Interviewer: A tryptophan sits on a strand of our target, the ribosomal silencing factor RsfS, with loops and short helices nearby. The target sequence is: MPTTSTTASMRKDLVSEIAESTQLLRTAAKAADEKLGTDIIGLDVSSTLYITDAFLIVSADNERQIGSIIDAIEQEVQLVHDRTPLRREGRGGDWVLLDFGEIVVHVFSAEQREYYALERLWKDVPVIDLQLPEPGSDA

The starting design, a 66-residue minibinder, is: NNLDEKFIAAFAPIIVRLLERMVEILERRRRGEGEDEEEDERELRNLAGFAGYYAEQIVRILERRQ

The two are predicted to dock like this:
């Protein structure tokens, strides 16, 4: 891989300033969708949580699928953005969290998502357009 | 700060549910009803990790004043 140099550094700075959190979120969401995650939602928490800009919340059927989604997210974010999580919690369980700094990803089984009710606590924040393909009946 | 209070209030229900789940597991084990000790220990460790994570976020918010 060629290392970026002088001119490419300016382009990276502009991307980071304008939309890095949203681009990270969309990359993670696409990876989750490709691994058949459901009820995928992005929440703009930047006005409430100054330390993090957005949450991604994903449902999965079981711990195996959760692990598959988490692995795909880590792989795709690393490939596209050269980023790895600053912190991981819950590996191997029915709720896994990836903290990338600018975004935090939560992948739950449906039961755990309902139990913790994370998005109910953030119901008044804006929803971020994840730009995912419409699957038809996912209304 | 109003934003800090809203942030802490948003995490309080999550922390309560984390603690409730931990108590549920521990009480099941004390009654001898735990069926998979290794799974229970992993789940308790994960729940403790989540609790620590959210506590750290609260601390970071309170310290951002400096």

Designer: Every structure and binding outcome here is a computer prediction, not a measurement. Each trial mutates the parent, meaning the best binder so far, and is compared with it.

Interviewer: The starting design has no reliable pose, so its contacts are unknown. How would you describe the impact of E39→N and Y53→E, both in its second helix?

Designer: Negative, most likely, by the prediction. The variant has no reliable pose either, so contacts cannot explain it.

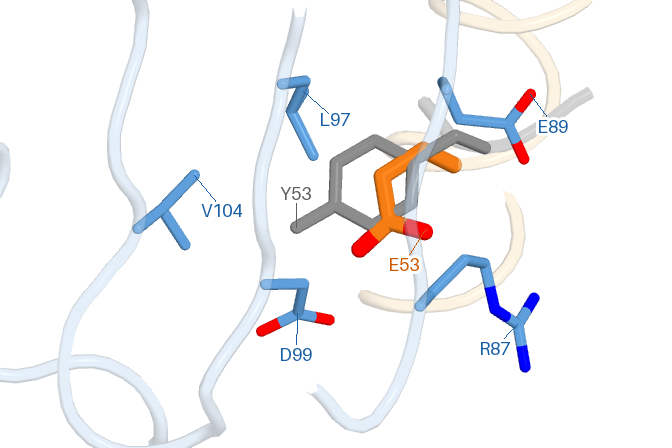
Y53→E is shown with target R87, E89, L97, D99 and V104, with the old side chain gray, the new one orange and target residues blue. These views use one predicted model apiece and draw its polar contacts as dashes; some don't hold up in repeat predictions, and the text doesn't count them.

Interviewer: Does Y53→E paired with I61→M, further along that helix, reduce affinity?

Designer: Yes, it reduces predicted affinity, again without a dependable pose. Both trials remove Y53, which hints that it matters, but neither isolates it.

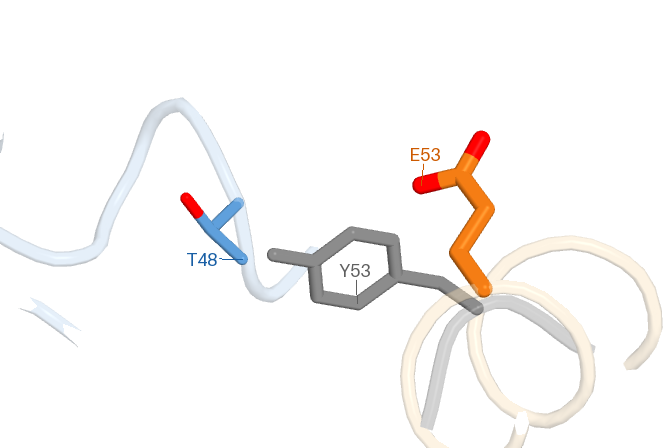
Y53→E is shown with target T48, the old binder laid onto the new pose.

Interviewer: Classify G52→S with R64→Y, also in the second helix: enhancing, neutral or detrimental?

Designer: Strongly enhancing, as modelled, and this becomes the parent. A credible pose appears, with Y64 resting against target loop residue Y50 and S52 grazing target R87. The tyrosine pairing may anchor the helix end, while replacing glycine may steady the helix.

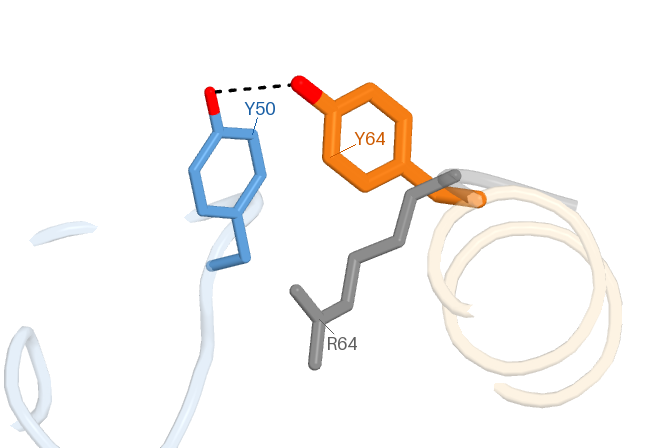
R64→Y is shown with target Y50.

Interviewer: In the first helix, F11 lies against target L49, and I14 against target L118 and L121. Is the F11→M, I14→Y variant a stronger binder than the parent?

Designer: No, it is predicted to be far weaker, and its placement becomes uncertain. Tyrosine may be too bulky beside those leucines, or the ring at position 11 may be missed.

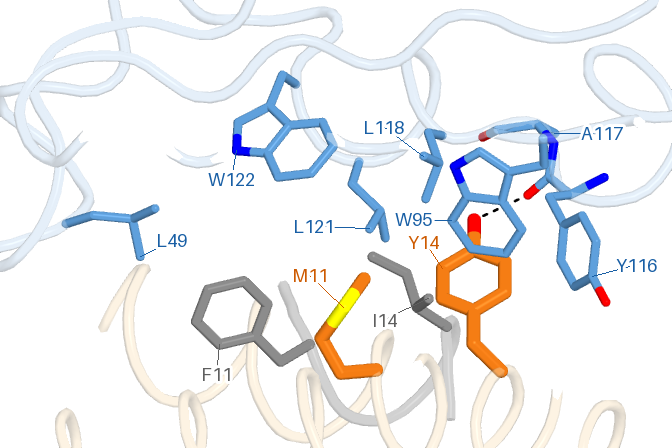
I14→Y and F11→M are shown with target L49, Y116, L118, L121 and W122.

Interviewer: R21 in the first helix brushes target Y115 and Y116, while E56 in the second forms a salt bridge with target R87. Should I expect R21→K and E56→Q to boost binding?

Designer: No, expect a steep decline, with no trustworthy pose. Glutamine is uncharged, so losing the salt bridge is a plausible cause, though the lysine may contribute.

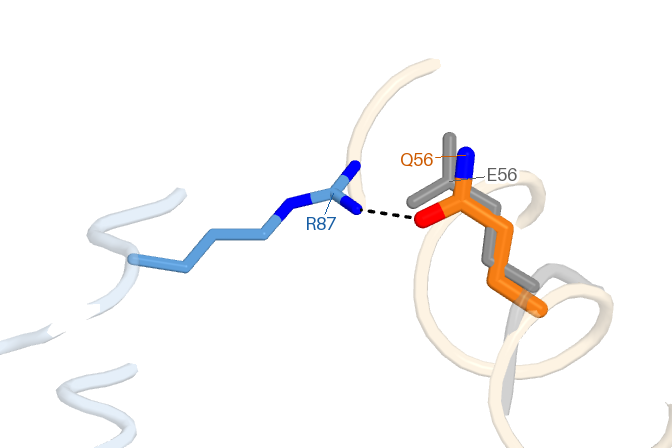
E56→Q is shown with target R87.

Interviewer: L18 in the first helix contacts target Y116, and Y54 in the second contacts target W95. What impact do L18→M and Y54→V have?

Designer: Most likely a negative one on computed binding. M18 still reaches target Y116, but V54 has no lasting contact. Valine is probably too short to cover the tryptophan.

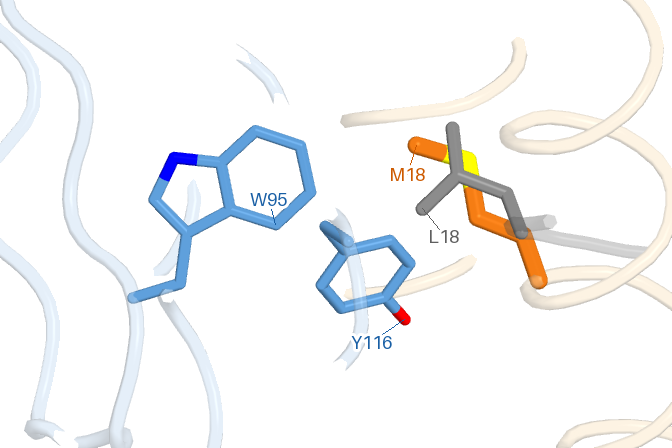
L18→M is shown with target W95 and Y116.

Interviewer: In the second helix, L47 skims target Y116, and F50 nestles against target E89, G90, W95 and L97. Do L47→R and F50→W reduce affinity?

Designer: Yes, predicted affinity falls sharply, and the pose is no longer clear. Tryptophan may overfill that space, or arginine may disturb the packing between the binder's helices.

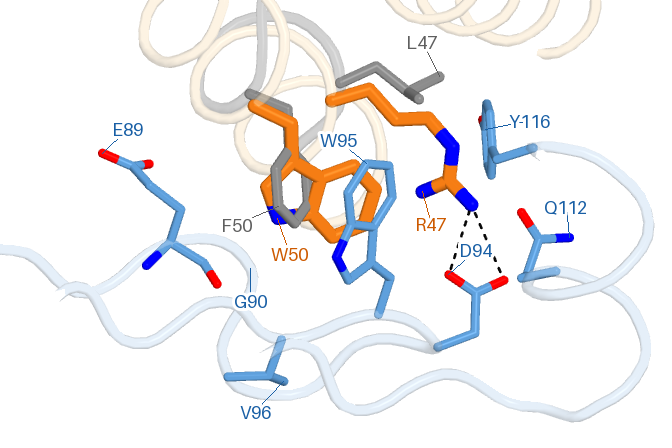
F50→W and L47→R are shown with target E89, G90, W95, Q112 and Y116.

Interviewer: Along the same helix, N46 meets target G90, and Y64 meets target Y50. Is N46→D with Y64→K enhancing, neutral or detrimental?

Designer: Detrimental, in the prediction. D46 stays against target G90, but K64 finds no stable partner. Losing the aromatic pairing is the likelier reason, although the new charge at position 46 could also cost something.

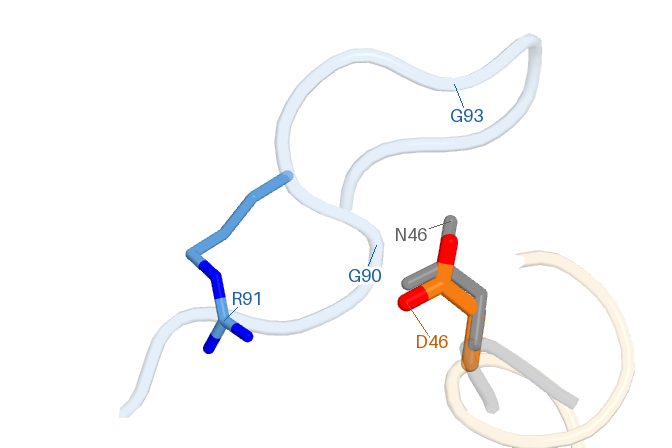
N46→D is shown with target G90, R91 and G93.

Interviewer: Midway along that helix, A51 has no regular target contact. Y53 lies across target R87, L97 and D99, hydrogen bonding to the aspartate. Is the A51→V, Y53→F variant stronger?

Designer: No, weaker as modelled. V51 still has no partner, while F53 keeps the packing and adds target V104 but loses the hydrogen bond. Elsewhere, binder S52 gains a hydrogen bond to target R87, and binder Y64 replaces Q57 against target I51. I suspect the lost hydroxyl outweighs those gains, though valine also suits helices less well than alanine.

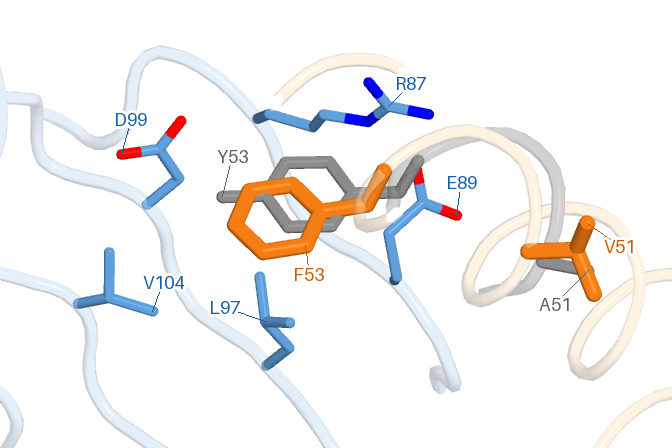
Y53→F and A51→V are shown with target R87, E89, L97, D99 and V104.

Interviewer: In the first helix, K6 makes no persistent contact. R17 lies along target Y115 and Y116 and hydrogen bonds to the Y115 backbone. Should I expect a boost from K6→E and R17→K?

Designer: Yes, a boost is predicted, and both carry forward. K17 keeps both tyrosines and a hydrogen bond to that backbone, while E6 remains unengaged. The contacts don't explain the gain.

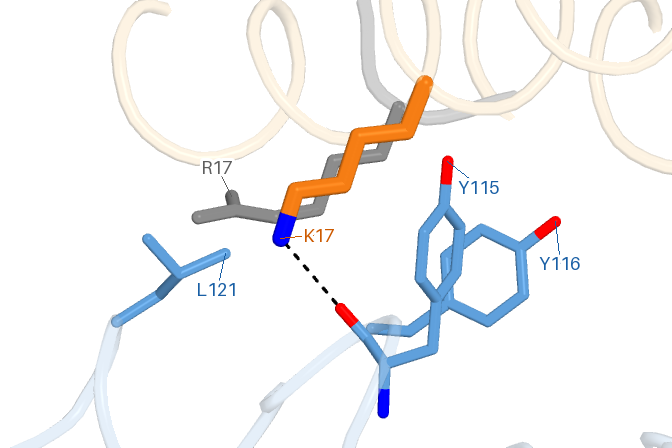
R17→K is shown with target Y115, Y116 and L121.

Interviewer: F7, in the first helix, touches target T48 and W122, and Y53 still bonds to target D99 beside R87 and L97. How would you describe the impact of F7→P and Y53→R?

Designer: Very negative, most likely, and no convincing pose is predicted. Proline removes an aromatic contact and may distort the helix, while arginine would bring positive charge beside target R87. Either could be responsible.

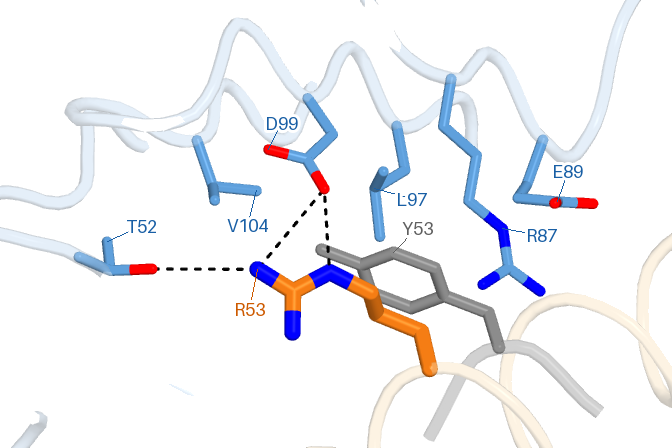
Y53→R is shown with target R87, E89, L97, D99 and V104.

Interviewer: F11 now leans on target W122, and F50 on target E89, G90, W95 and L97. Do F11→Y and F50→K reduce affinity?

Designer: No, they leave predicted affinity about as it is, so the parent stays. Y11 keeps target W122. K50 runs along target W95 and L97 and hydrogen bonds to the W95 backbone, so its hydrocarbon stem and polar tip may together stand in for the ring.

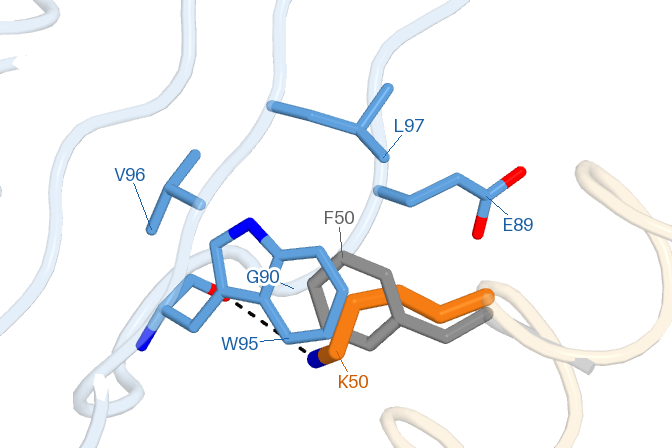
F50→K is shown with target E89, G90, W95, V96 and L97.

Interviewer: In the second helix, G49 just reaches target R87 and E89, and Y54 covers target W95. How would you classify G49→A with Y54→R?

Designer: Severely detrimental to modelled binding, with no settled pose. Arginine may be a poor substitute for a ring on that hydrophobic patch, or position 49 may lack room for even a methyl group.

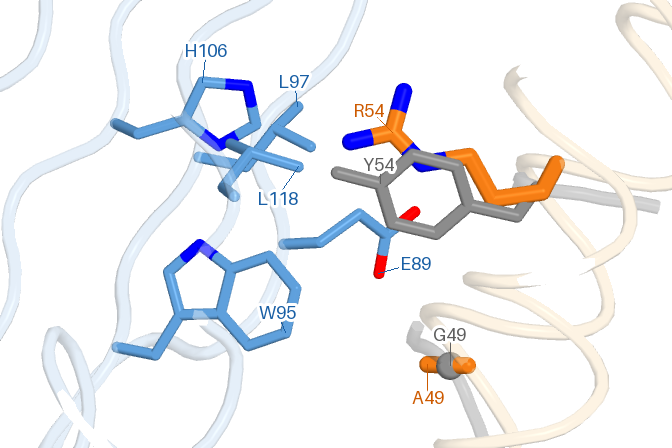
Y54→R and G49→A are shown with target E89, W95, L97, H106 and L118.

Interviewer: In the first helix, D4 touches target Y50 and F11 touches target W122. In the second, R42 forms a salt bridge with target E63 and a hydrogen bond to the target's G92 backbone. Do D4→E, F11→A and R42→E make a stronger binder?

Designer: No, a much weaker one is predicted. E4 and A11 lose their contacts, E42 only grazes target R91, and binder F7 comes away from target W122. Uncovering that tryptophan and reversing a paired charge could both contribute.

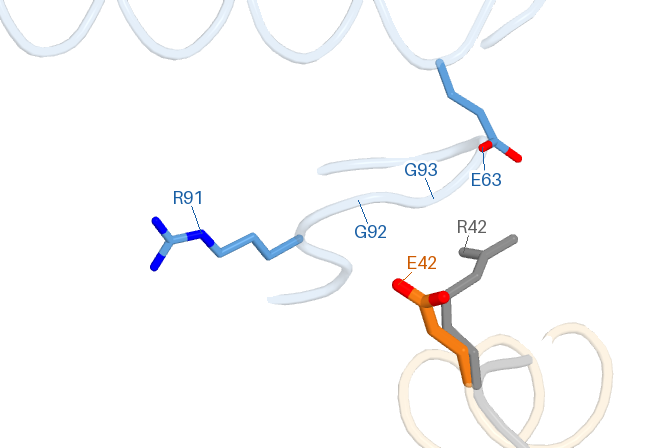
R42→E is shown with target E63, R91, G92 and G93.

Interviewer: L3, in the binder's opening loop, touches target T48. E39 sits near the like charge of target E63, and Y54 is on target W95. Should I expect L3→K, E39→K and Y54→F to boost binding?

Designer: Yes, expect a boost, and this becomes the parent. K3 brushes target Y50, K39 brushes target E63, F54 keeps target W95, and binder A10 gains target W122. Relieving the repulsion may help, and position 54 seems not to need a hydroxyl, but no single mutation can take the credit.

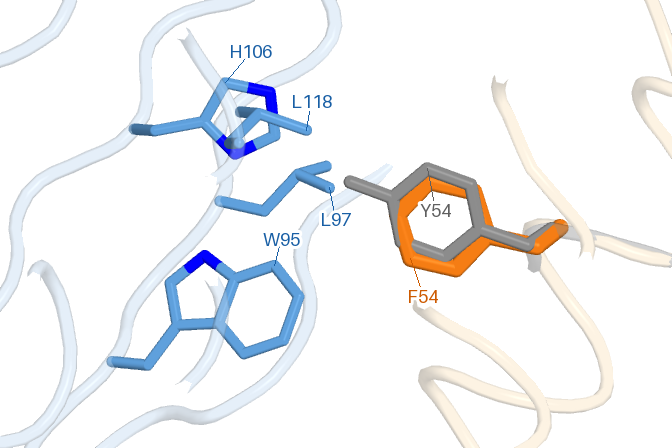
Y54→F is shown with target W95, L97, H106 and L118.

Interviewer: In the first helix, A9 has no steady partner, while K17 contacts target Y115 and Y116 and bonds to the Y115 backbone. What is the impact of A9→E and K17→F?

Designer: Negative, the prediction suggests. E9 gains no contact, F17 touches both tyrosines without the hydrogen bond, and binder A10 leaves target W122. Position 17 probably benefits from a hydrogen bond donor, which arginine and lysine both supply.

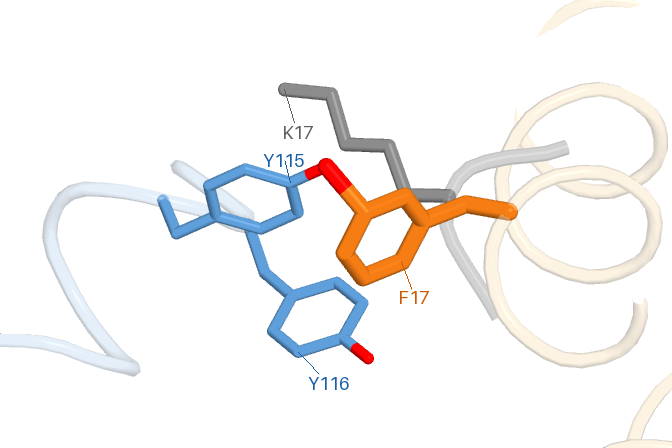
K17→F is shown with target Y115 and Y116.

Interviewer: In this parent, neither D4 nor P13 in the first helix holds a target contact. Do D4→P and P13→E reduce affinity?

Designer: No, they raise predicted affinity, and both are kept. P4 settles against target Y50 and E13 skims target L121, although binder A10 loses target W122. Proline generally fits the start of a helix better than the middle, and its ring sits well on tyrosine, so either mutation may help.

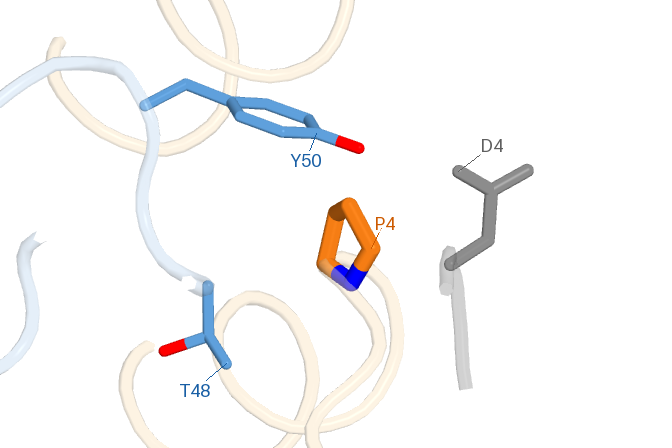
D4→P is shown with target T48 and Y50, the old binder laid onto the new pose.

Interviewer: A10, in the first helix, now touches target L121, and L47 just reaches target Y116. Is A10→W with L47→A enhancing, neutral or detrimental?

Designer: Roughly neutral, as computed, so the parent stays. W10 contacts target L118 and L121 and hydrogen bonds to the target's Y116 backbone, while A47 loses touch. Binder I14 gains target W95 and binder R42 gains packing against target G92, but F11 leaves target W122. The gains and losses may cancel.

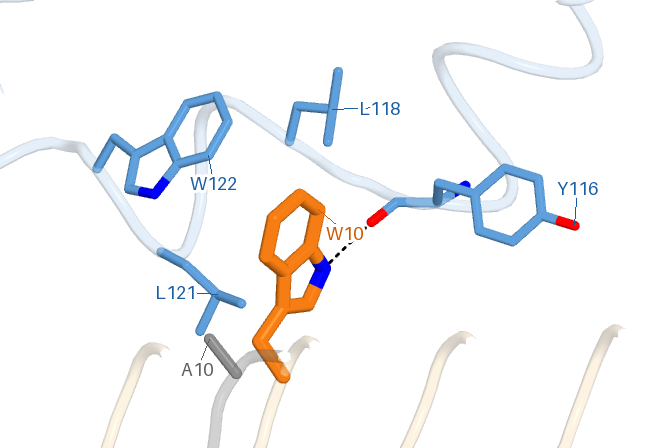
A10→W is shown with target Y116, L118, L121 and W122.

Interviewer: A10 rests on target L121, I14 on target L118 and L121, and Y64 on target Y50. Is the variant with A10→Y, I14→N and Y64→L stronger?

Designer: No, it is predicted to be weaker. Y10 reaches both leucines, N14 shifts to target Y116, and L64 keeps target Y50. Polar asparagine probably suits the leucine patch poorly, and leucine may not fully replace a ring at position 64.

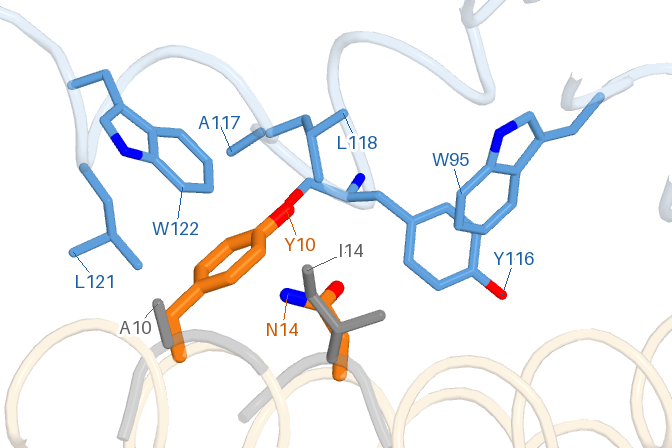
I14→N and A10→Y are shown with target W95, Y116, L118, L121 and W122.

Interviewer: Which design comes out best overall?

Designer: The one carrying L3→K, D4→P, K6→E, P13→E, R17→K, E39→K, G52→S, Y54→F and R64→Y. It is predicted to bind far better than the start, with a confidently modelled interface. Its sequence is: NNKPEEFIAAFAEIIVKLLERMVEILERRRRGEGEDEEKDERELRNLAGFASYFAEQIVRILEYRQ

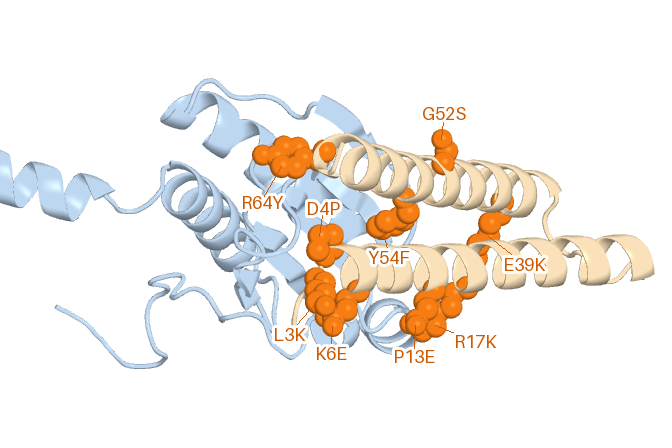
The final complex is shown with the target pale blue, the binder pale orange and side chains that differ from the start as orange spheres.

Interviewer: So what does this target want from a binder?

Designer: The predictions favor two helices presenting a broad hydrophobic face. On the first, aromatic rings at 7 and 11 cover target L49 and W122, and isoleucine at 14 meets target L118 and L121. On the second, a ring at 54 covers target W95, joined by phenylalanine at 50, where lysine also seems tolerated. Proline at 4 and tyrosine at 64 meet target Y50.

Around that face, they favor specific polar partners: lysine at 17 for the target's Y115 backbone, tyrosine at 53 for target D99, and glutamate at 56 for target R87.

Because the mutations come in groups, the warnings are inferences. The predictions disfavor losing the rings at 7, 11, 54 or 64, putting a bulky or polar residue at 14, placing a charge at 53, neutralizing 56, and setting acids near target E63. Extra contacts alone do not ensure better predicted binding.